User: What surface does the binder cover on this enoyl-CoA hydratase/isomerase from Pseudomonadota?

Target: MGHELFLVADIRIAAAETRFAQDENTHGRFPGGGSTVRFPREAGWGNAMRYMLTGDHWGAEEARRMGLVQEIAPDPRAALELGLSIAAKIARCGPLGIRATLDSARIAVGQSEAQAFHNLAEQYRALYGTEDFLEGRKAEAEGREPVYRGR

Starting binder: MSLRRVNLVLAISVSPDISKEEVEAYIDAFKPAAKELLEKLPNLKSVEFFFFKTSEDGEIIYAYDVEVRRR

Structure prediction before any mutation:
């Protein structure tokens, strides 16, 4: 149950002592809450099958090895603070670029490679014409922090 | 329909030794952060944080959800 909700997130963080399981098969059931869709995509087929078919538990370091989590924090407070820190870093980036990244990556997952490359070229052209694109280049050349306005 | 797919979602798994009250205090801290993200990322439709408190067996003891949507 909780593993399925965890898998839908874009960015996943775990405290070091976190334990995970997908053990429905050991109870005469199967992972019907979405893990058969998301787990192989996030961790690869072999990793997902190794744990879903056996019901074995795993820890935070194995989750990182498989790609299920991107960061491990030493304790729960550190995990919560790291989440806030990551959010703050995203908020400081150019917002049109962040949106284009999310849009492009989701198209690539859900559509053919040809459609994804076509959309990427259009997103690049749109981004090059923004005030934020010029600001980013100017701030870098001037050695200062950029001020992005979302246009 | 496809507009809901442009969300930013973070999931944070915490240990069983953090209190319910401490998690709730951090939830209050995440709400302003979520609002700031929506202000700075104008084409996002929502920002969502999931917080999971799990047992040593990996079972969910508590699950908390904070979602802020653009009005």
């Amino acid at each position: 149950m909780g593993h399925e909700l965890f898998l839908v997130a874009d960015i996943r963080i775990a405290a070091a002592e976190t334990r995970f399981a997908q053990d429905e098969n050991t109870h005469g059931r199967f992972p019907g809450g979405g893990s058969t869709v998301r787990f192989p995509r996030e961790a690869g087929w072999g990793n997902a099958m190794r744990y879903m078919l056996t019901g074995d538990h795993w820890g935070a370091e194995e989750a990182r090895r498989m790609g299920l989590v991107q960061e491990i924090a030493p304790d729960p407070r550190a995990a919560l603070e790291l989440g806030l820190s990551i959010a703050a870093k995203i908020a400081r980036c150019g917002p049109l670029g962040i949106r284009a990244t999310l849009d492009s990556a989701r198209i690539a997952v859900g559509q053919s490679e040809a459609q994804a490359f076509h959309n990427l070229a259009e997103q690049y052209r749109a981004l090059y014409g923004t005030e934020d694109f010029l600001e980013g280049r100017k701030a870098e050349a001037e050695g200062r922090e950029p001020v992005y306005r979302g246009r | 329909m496809s507009l809901r797919r442009v969300n930013l979602v973070l999931a944070i798994s915490v240990s069983p030794d953090i209190s319910k009250e401490e998690v709730e205090a951090y939830i209050d801290a995440f709400k302003p952060a979520a609002k700031e993200l929506l202000e700075k990322l104008p084409n996002l439709k929502s920002v969502e944080f999931f917080f999971f408190k799990t047992s040593e067996d990996g079972e969910i003891i508590y699950a908390y959800d904070v979602e802020v949507r653009r009005r």

Reply: Its first strand pairs with the target's backbone around I11 to A15, while its helix lies along the target helix carrying L80, L84 and A87. All structures and outcomes here are computed by prediction, with no experiment behind them.

User: What happens with F30->A, N43->A and E59->H in the binder?

Reply: Helix residue F30 rests on target L80, G83 and L84. In the loops, N43 touches target R99 and E59 has no steady partner. Predicted binding is essentially unchanged, so the starting design remains the incumbent, the best so far. A30 only grazes L84, but A43 hydrogen-bonds to R99 through backbone and H59 bonds to target D23. Losses and gains may cancel.

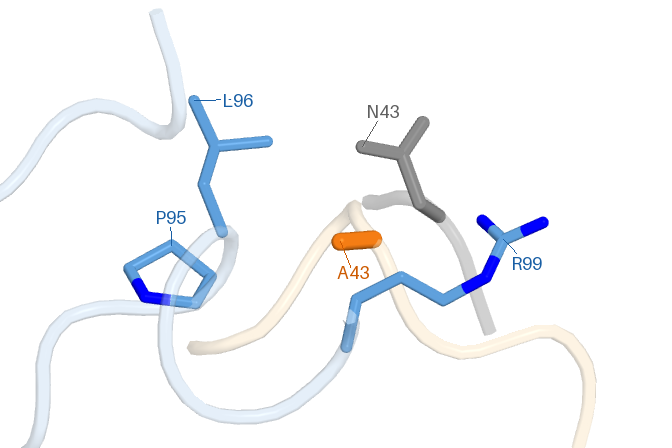
N43->A beside target P95, L96 and R99, with the old side chain gray, the new orange and the target blue. Only one of the repeated predictions is pictured each time, with dashes for its possible hydrogen bonds; the text counts only contacts that most of the models share.

User: And R5->Q with A11->M?

Reply: Loop residue R5 has no lasting contact; A11, in the paired strand, sits against target F6. The modelled interaction gets weaker, and no reliable pose emerges. Methionine may be too long for that space.

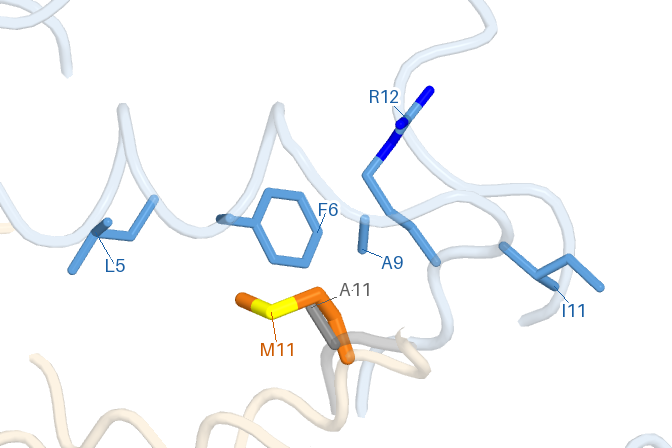
A11->M with target L5, F6, A9, I11 and R12.

User: What about E22->Q, Y26->F, N43->E and L44->A?

Reply: On the helix, E22 forms a salt bridge with target R77, and Y26 lies on R77, L80 and E81, hydrogen-bonding to E81. N43 meets target R99, and L44 brushes L102. Computed binding goes down. The placement is uncertain, though removing both polar links from the helix could contribute.

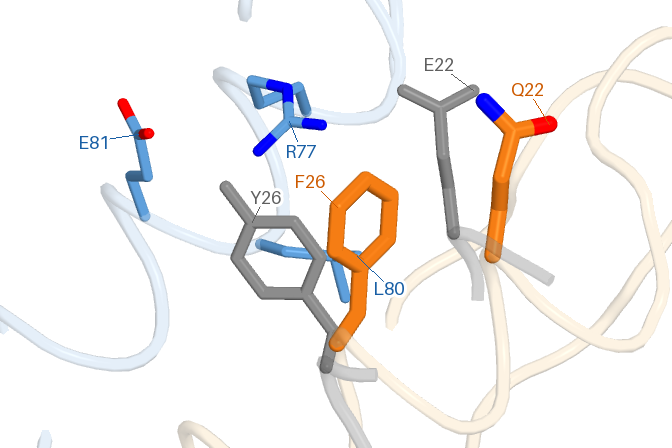
Y26->F and E22->Q with target R77, L80 and E81.

User: How do D17->L, Y26->V, L37->F and E56->R fare?

Reply: Besides Y26's patch, these involve loop residue D17 near the like-charged target E17, helix residue L37 on target A87, I90 and A91, and loop residue E56 skimming R19. The variant is predicted to bind more weakly, with no dependable pose. Valine may cover too little of what the ring covers.

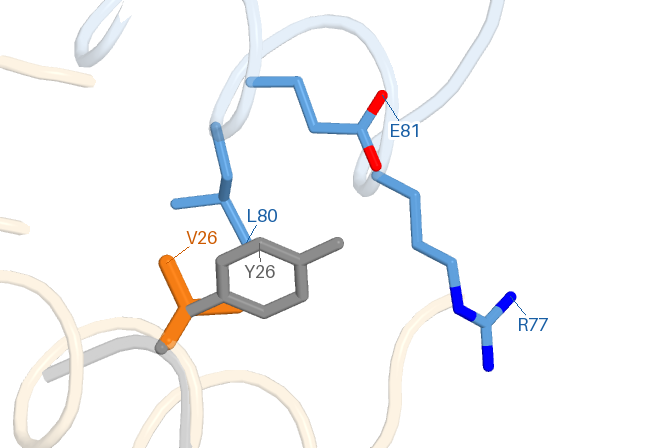
Y26->V with target R77, L80 and E81, the variant overlaid on the earlier design's pose.

User: Suppose we take R5->A, L10->E, E22->N and S55->R.

Reply: R5 is unengaged, S55 grazes target R19, and E22 holds its salt bridge. Strand residue L10 lightly meets target A9, I11, G83 and I86. Predicted binding is weaker, and the binder finds no settled position. Burying a charge in that nonpolar pocket is a plausible cost.

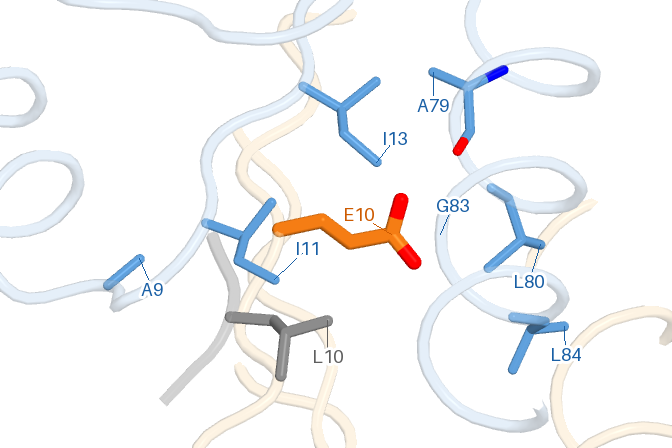
L10->E among target A9, I11, I13, A79, L80, G83 and L84.

User: What of R5->K, I18->F, Y26->M and F52->Y?

Reply: R5 is free, loop residue I18 leans on target P76, and Y26 covers R77, L80 and E81. F52, on the second strand, lies over target G2, L5 and F6. Computed binding drops. Without a trustworthy pose, contacts cannot explain why.

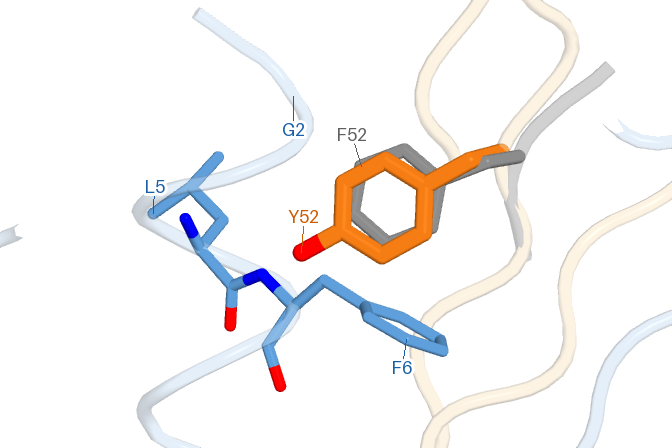
F52->Y with target G2, L5 and F6.

User: And D17->R, Y26->E, F49->R and E56->R?

Reply: D17 neighbours target E17, Y26 bonds to E81, and second-strand F49 and loop residue E56 just reach target A87 and R19, respectively. The modelled interaction weakens, leaving no convincing pose. Glutamate could repel E81, and replacing two aromatics with charges could unsettle the binder's fold.

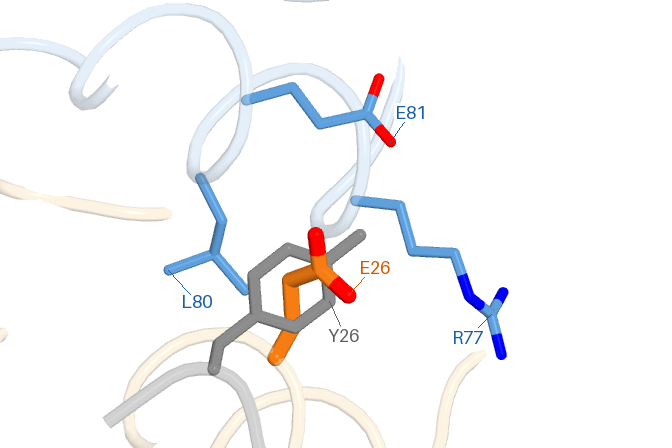
Y26->E with target R77, L80 and E81, the variant superimposed on the earlier design's pose.

User: What do P42->R and F52->E do?

Reply: Loop residue P42 sits on target P95, and F52 on G2, L5 and F6. This variant is predicted to bind more tightly and becomes the incumbent. E52 hydrogen-bonds to target H3 while still touching F6, whereas R42 only grazes P95. The polar link may suit this edge, but neither substitution is isolated.

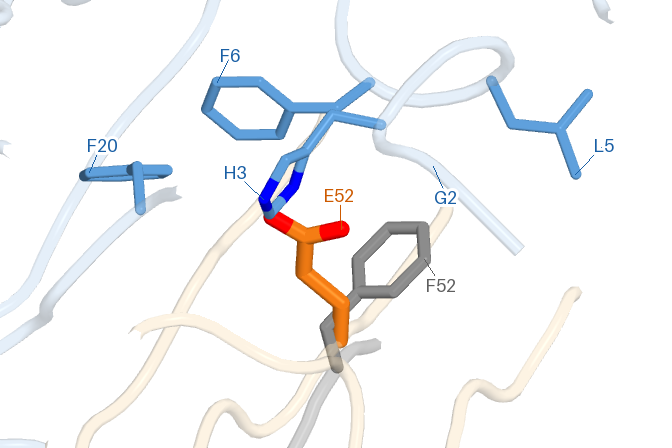
F52->E with target G2, H3, L5, F6 and F20.

User: From there, what about L3->V, L8->V, L37->F and E52->D?

Reply: Loop residue L3 touches target R99, strand residue L8 meets D10 and I90, L37 rests on A87, I90 and A91, and E52 bonds to H3. Computed binding goes down sharply, with no credible pose. The shorter side chains may fall short of their partners, or F37 may crowd the helix.

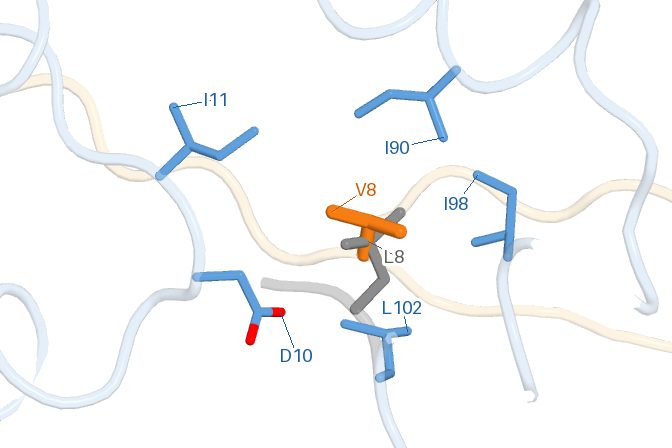
L8->V with target D10, I11, I90, I98 and L102.

User: How about M1->L, Y26->F, I60->V and A63->T?

Reply: Terminal M1 and third-strand A63 lack steady partners. Y26 lies on target L80 and E81, and loop residue I60 on H3. The modelled interaction gets stronger, making this the incumbent. L1 reaches target L96 and A126, V60 touches target M1 and H3, and T63 stays free. F26 loses the E81 hydrogen bond but rests on R77 and L80, so the hydroxyl appears dispensable. Added nonpolar contact may explain the gain.

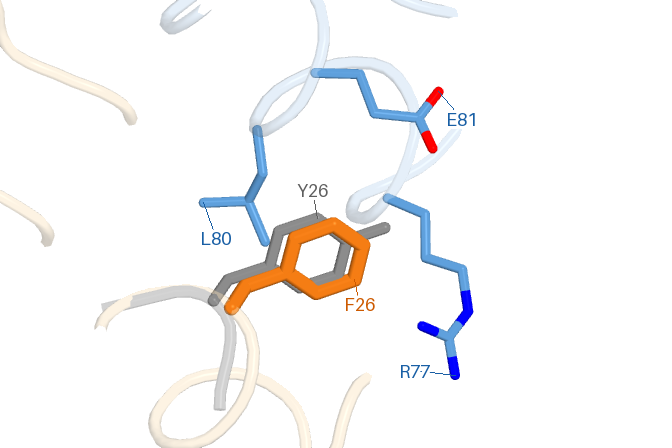
Y26->F with target R77, L80 and E81.

User: And L10->I, N43->A, K45->D and E59->H?

Reply: L10 nestles against target I11 and I86, N43 touches R99, loop residue K45 is unpartnered, and E59 sits near the like-charged target D23. Predicted binding is stronger, and all four carry forward. I10 meets I11 and A87, A43 touches P95 and bonds to R99 through backbone, D45 forms a salt bridge with R99, and H59 bonds to D23. Better charge matching probably helps. A43 and H59 brought no net gain alongside F30->A, so their share is unclear.

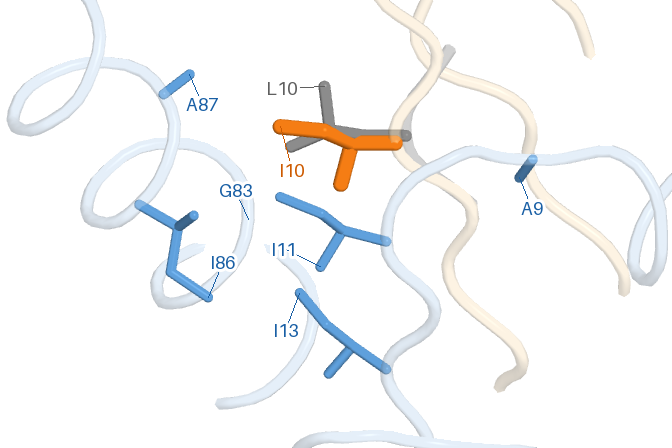
L10->I with target A9, I11, I13, G83, I86 and A87.

User: What comes of V9->F, S15->G and S55->N?

Reply: V9 touches target A9 and pairs with the backbone of D10 and I11. In the loops, S15 meets target E17 and S55 grazes R19. Computed binding goes up, giving a new incumbent. F9 keeps the pairing and adds target V8, G15 bonds to E17 through backbone, and N55 remains peripheral. Binder N7 also gains a hydrogen bond to target R106. The larger ring and more flexible turn may both help seat the strand.

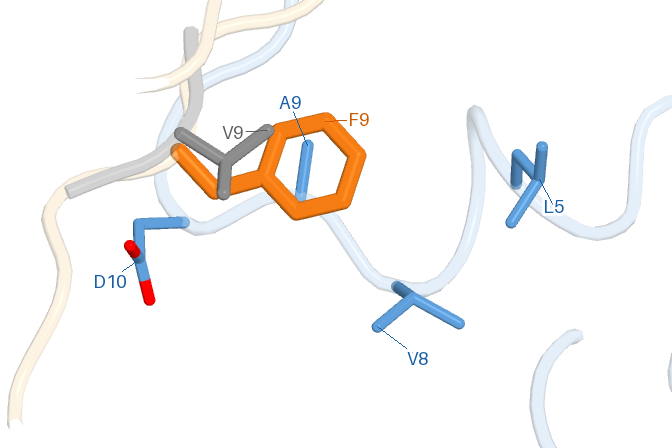
V9->F with target L5, V8, A9 and D10.

User: What about S2->A, F9->Y, I10->V and L37->F?

Reply: S2 brushes target R99 and D103, F9 covers V8 and A9, I10 meets A87, and L37 meets A87 and A88. Predicted binding is much weaker. A2 loses touch, Y9 trades V8 for D10, V10 makes only faint contacts, and F37 spreads over L84, A87 and A91. A looser strand may be responsible, although its backbone pairing at position 9 survives.

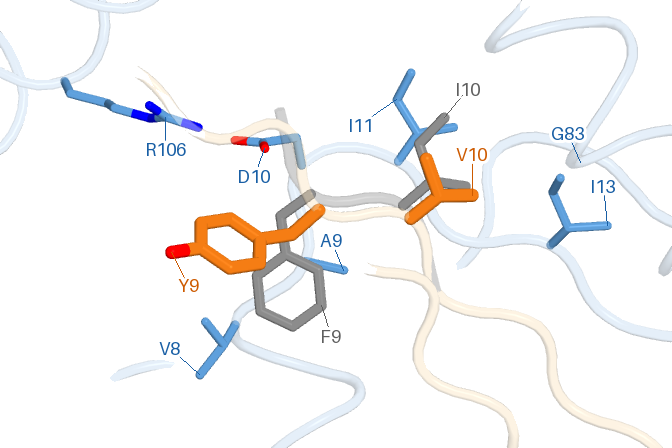
F9->Y and I10->V with target V8, A9, D10, I11, I13, G83 and R106.

User: And R4->E, D17->S and S19->T?

Reply: All are loop positions. R4 forms a salt bridge with target D103 and contacts R99 and I107, D17 lies against target E17 and P76, and S19 is free. The modelled interaction gets weaker. S17 hydrogen-bonds to E17 without the charge conflict and T19 stays free, but E4 only skims R99. Reversing the charge beside D103 probably outweighs any relief.

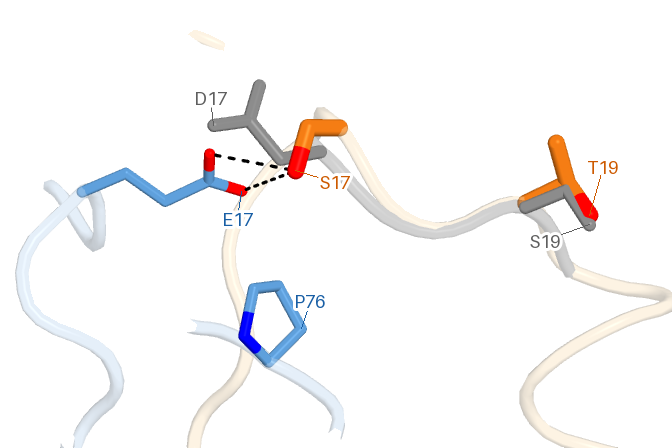
D17->S and S19->T with target E17 and P76.

User: How do S13->A, L41->Y and F50->L turn out?

Reply: Paired-strand S13 touches target F6 and F20, loop residue L41 rests on I90 and A91, and second-strand F50 covers L5 and F6. Computed binding falls. A13 keeps its backbone bonds, but Y41 exchanges I90 for R92 and L50 loses F6. Either lost nonpolar contact could matter.

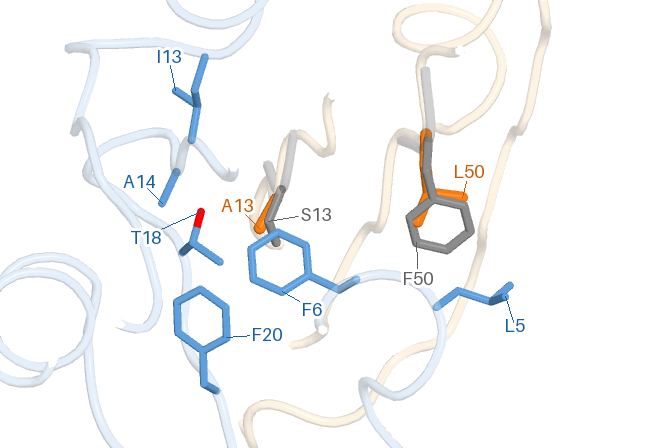
S13->A and F50->L with target L5, F6, I13, A14, T18 and F20.

User: What if L41->Y comes with E56->P?

Reply: L41 sits on target I90 and A91, while E56 skims R19. This variant is predicted to bind more weakly. Y41 again leaves I90 for R92, P56 stays marginal, and binder R4 loses its salt bridge. The repetition suggests tyrosine fits poorly, though it never appears alone.

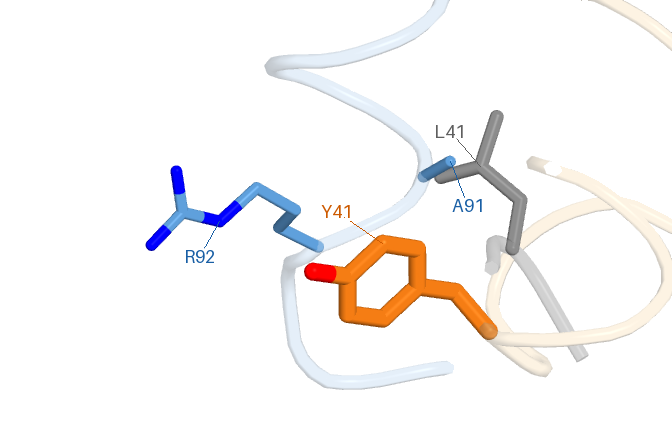
L41->Y with target A91 and R92, the old binder overlaid on the new pose.

User: And F9->Y, I10->L, F30->Y and E52->Q?

Reply: F9 covers target V8 and A9, I10 touches A87, F30 touches L84, and E52 bonds to H3. Computed binding goes down steeply. Y9 again loses V8, and L10 shifts to I11 and G83. Q52 keeps the H3 bond and Y30 gains one to E81, so suspicion falls on the strand, where the added hydroxyl may displace the ring.

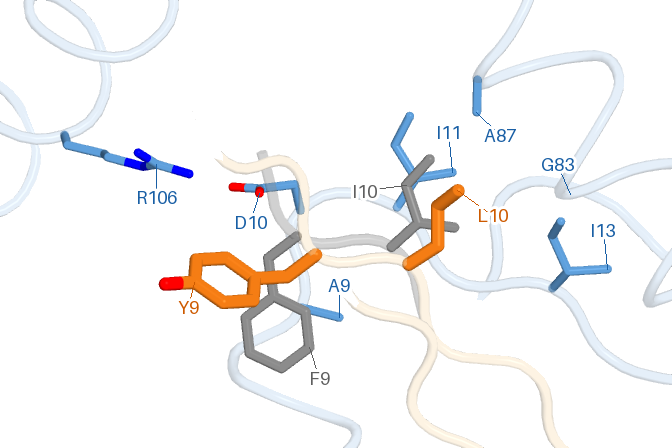
F9->Y and I10->L with target A9, D10, I11, I13, G83, A87 and R106.

User: What about R4->L, R42->D, E52->F and T54->Q?

Reply: R4 pairs with target D103, and E52 with H3. R42 now touches target P95, R149 and G150 and bonds to Y148's backbone; second-strand T54 bonds to R19's backbone. The modelled interaction gets far weaker. L4 only grazes R99 and D103, D42 retains just P95, F52 returns to G2, L5 and F6, and Q54 rests on T18. Losing all those polar links is the likely cause.

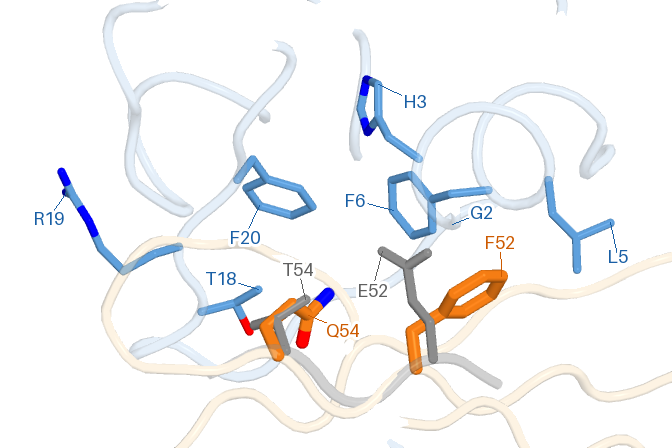
E52->F and T54->Q with target G2, H3, L5, F6, T18, R19 and F20.

User: Which design is best overall, and what does this target want?

Reply: The incumbent completed by V9->F, S15->G and S55->N is predicted to bind far more tightly than the start.

Final binder: LSLRRVNLFIAISVGPDISKEEVEAFIDAFKPAAKELLEKLRALDSVEFFFEKTNEDGHVIYTYDVEVRRR

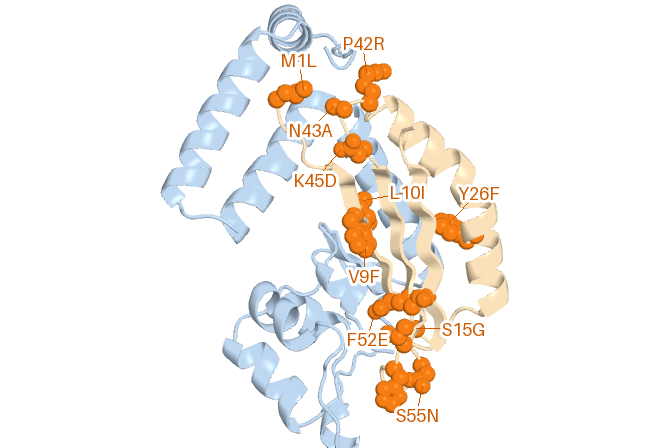
The whole final complex, target pale blue and binder pale orange, with side chains that differ from the start as orange spheres.

The predictions favor a binder strand paired with target D10 to A15, with phenylalanine at 9, isoleucine at 10 and a small residue at 11. Around it, they favor nonpolar cover: binder F26 and F30 on target L80 and L84, L37 on A87, L41 on I90, and F50 on L5 and F6. At the rim, they favor polar partners: binder R4 for target D103, E22 for R77, D45 for R99, E52 for H3 and H59 for D23.

Because substitutions come in groups, each preference is an inference. The predictions argue against tyrosine at 9 or 41, phenylalanine at 37, an acid at 10 or 26, and removing the positive charge at 4.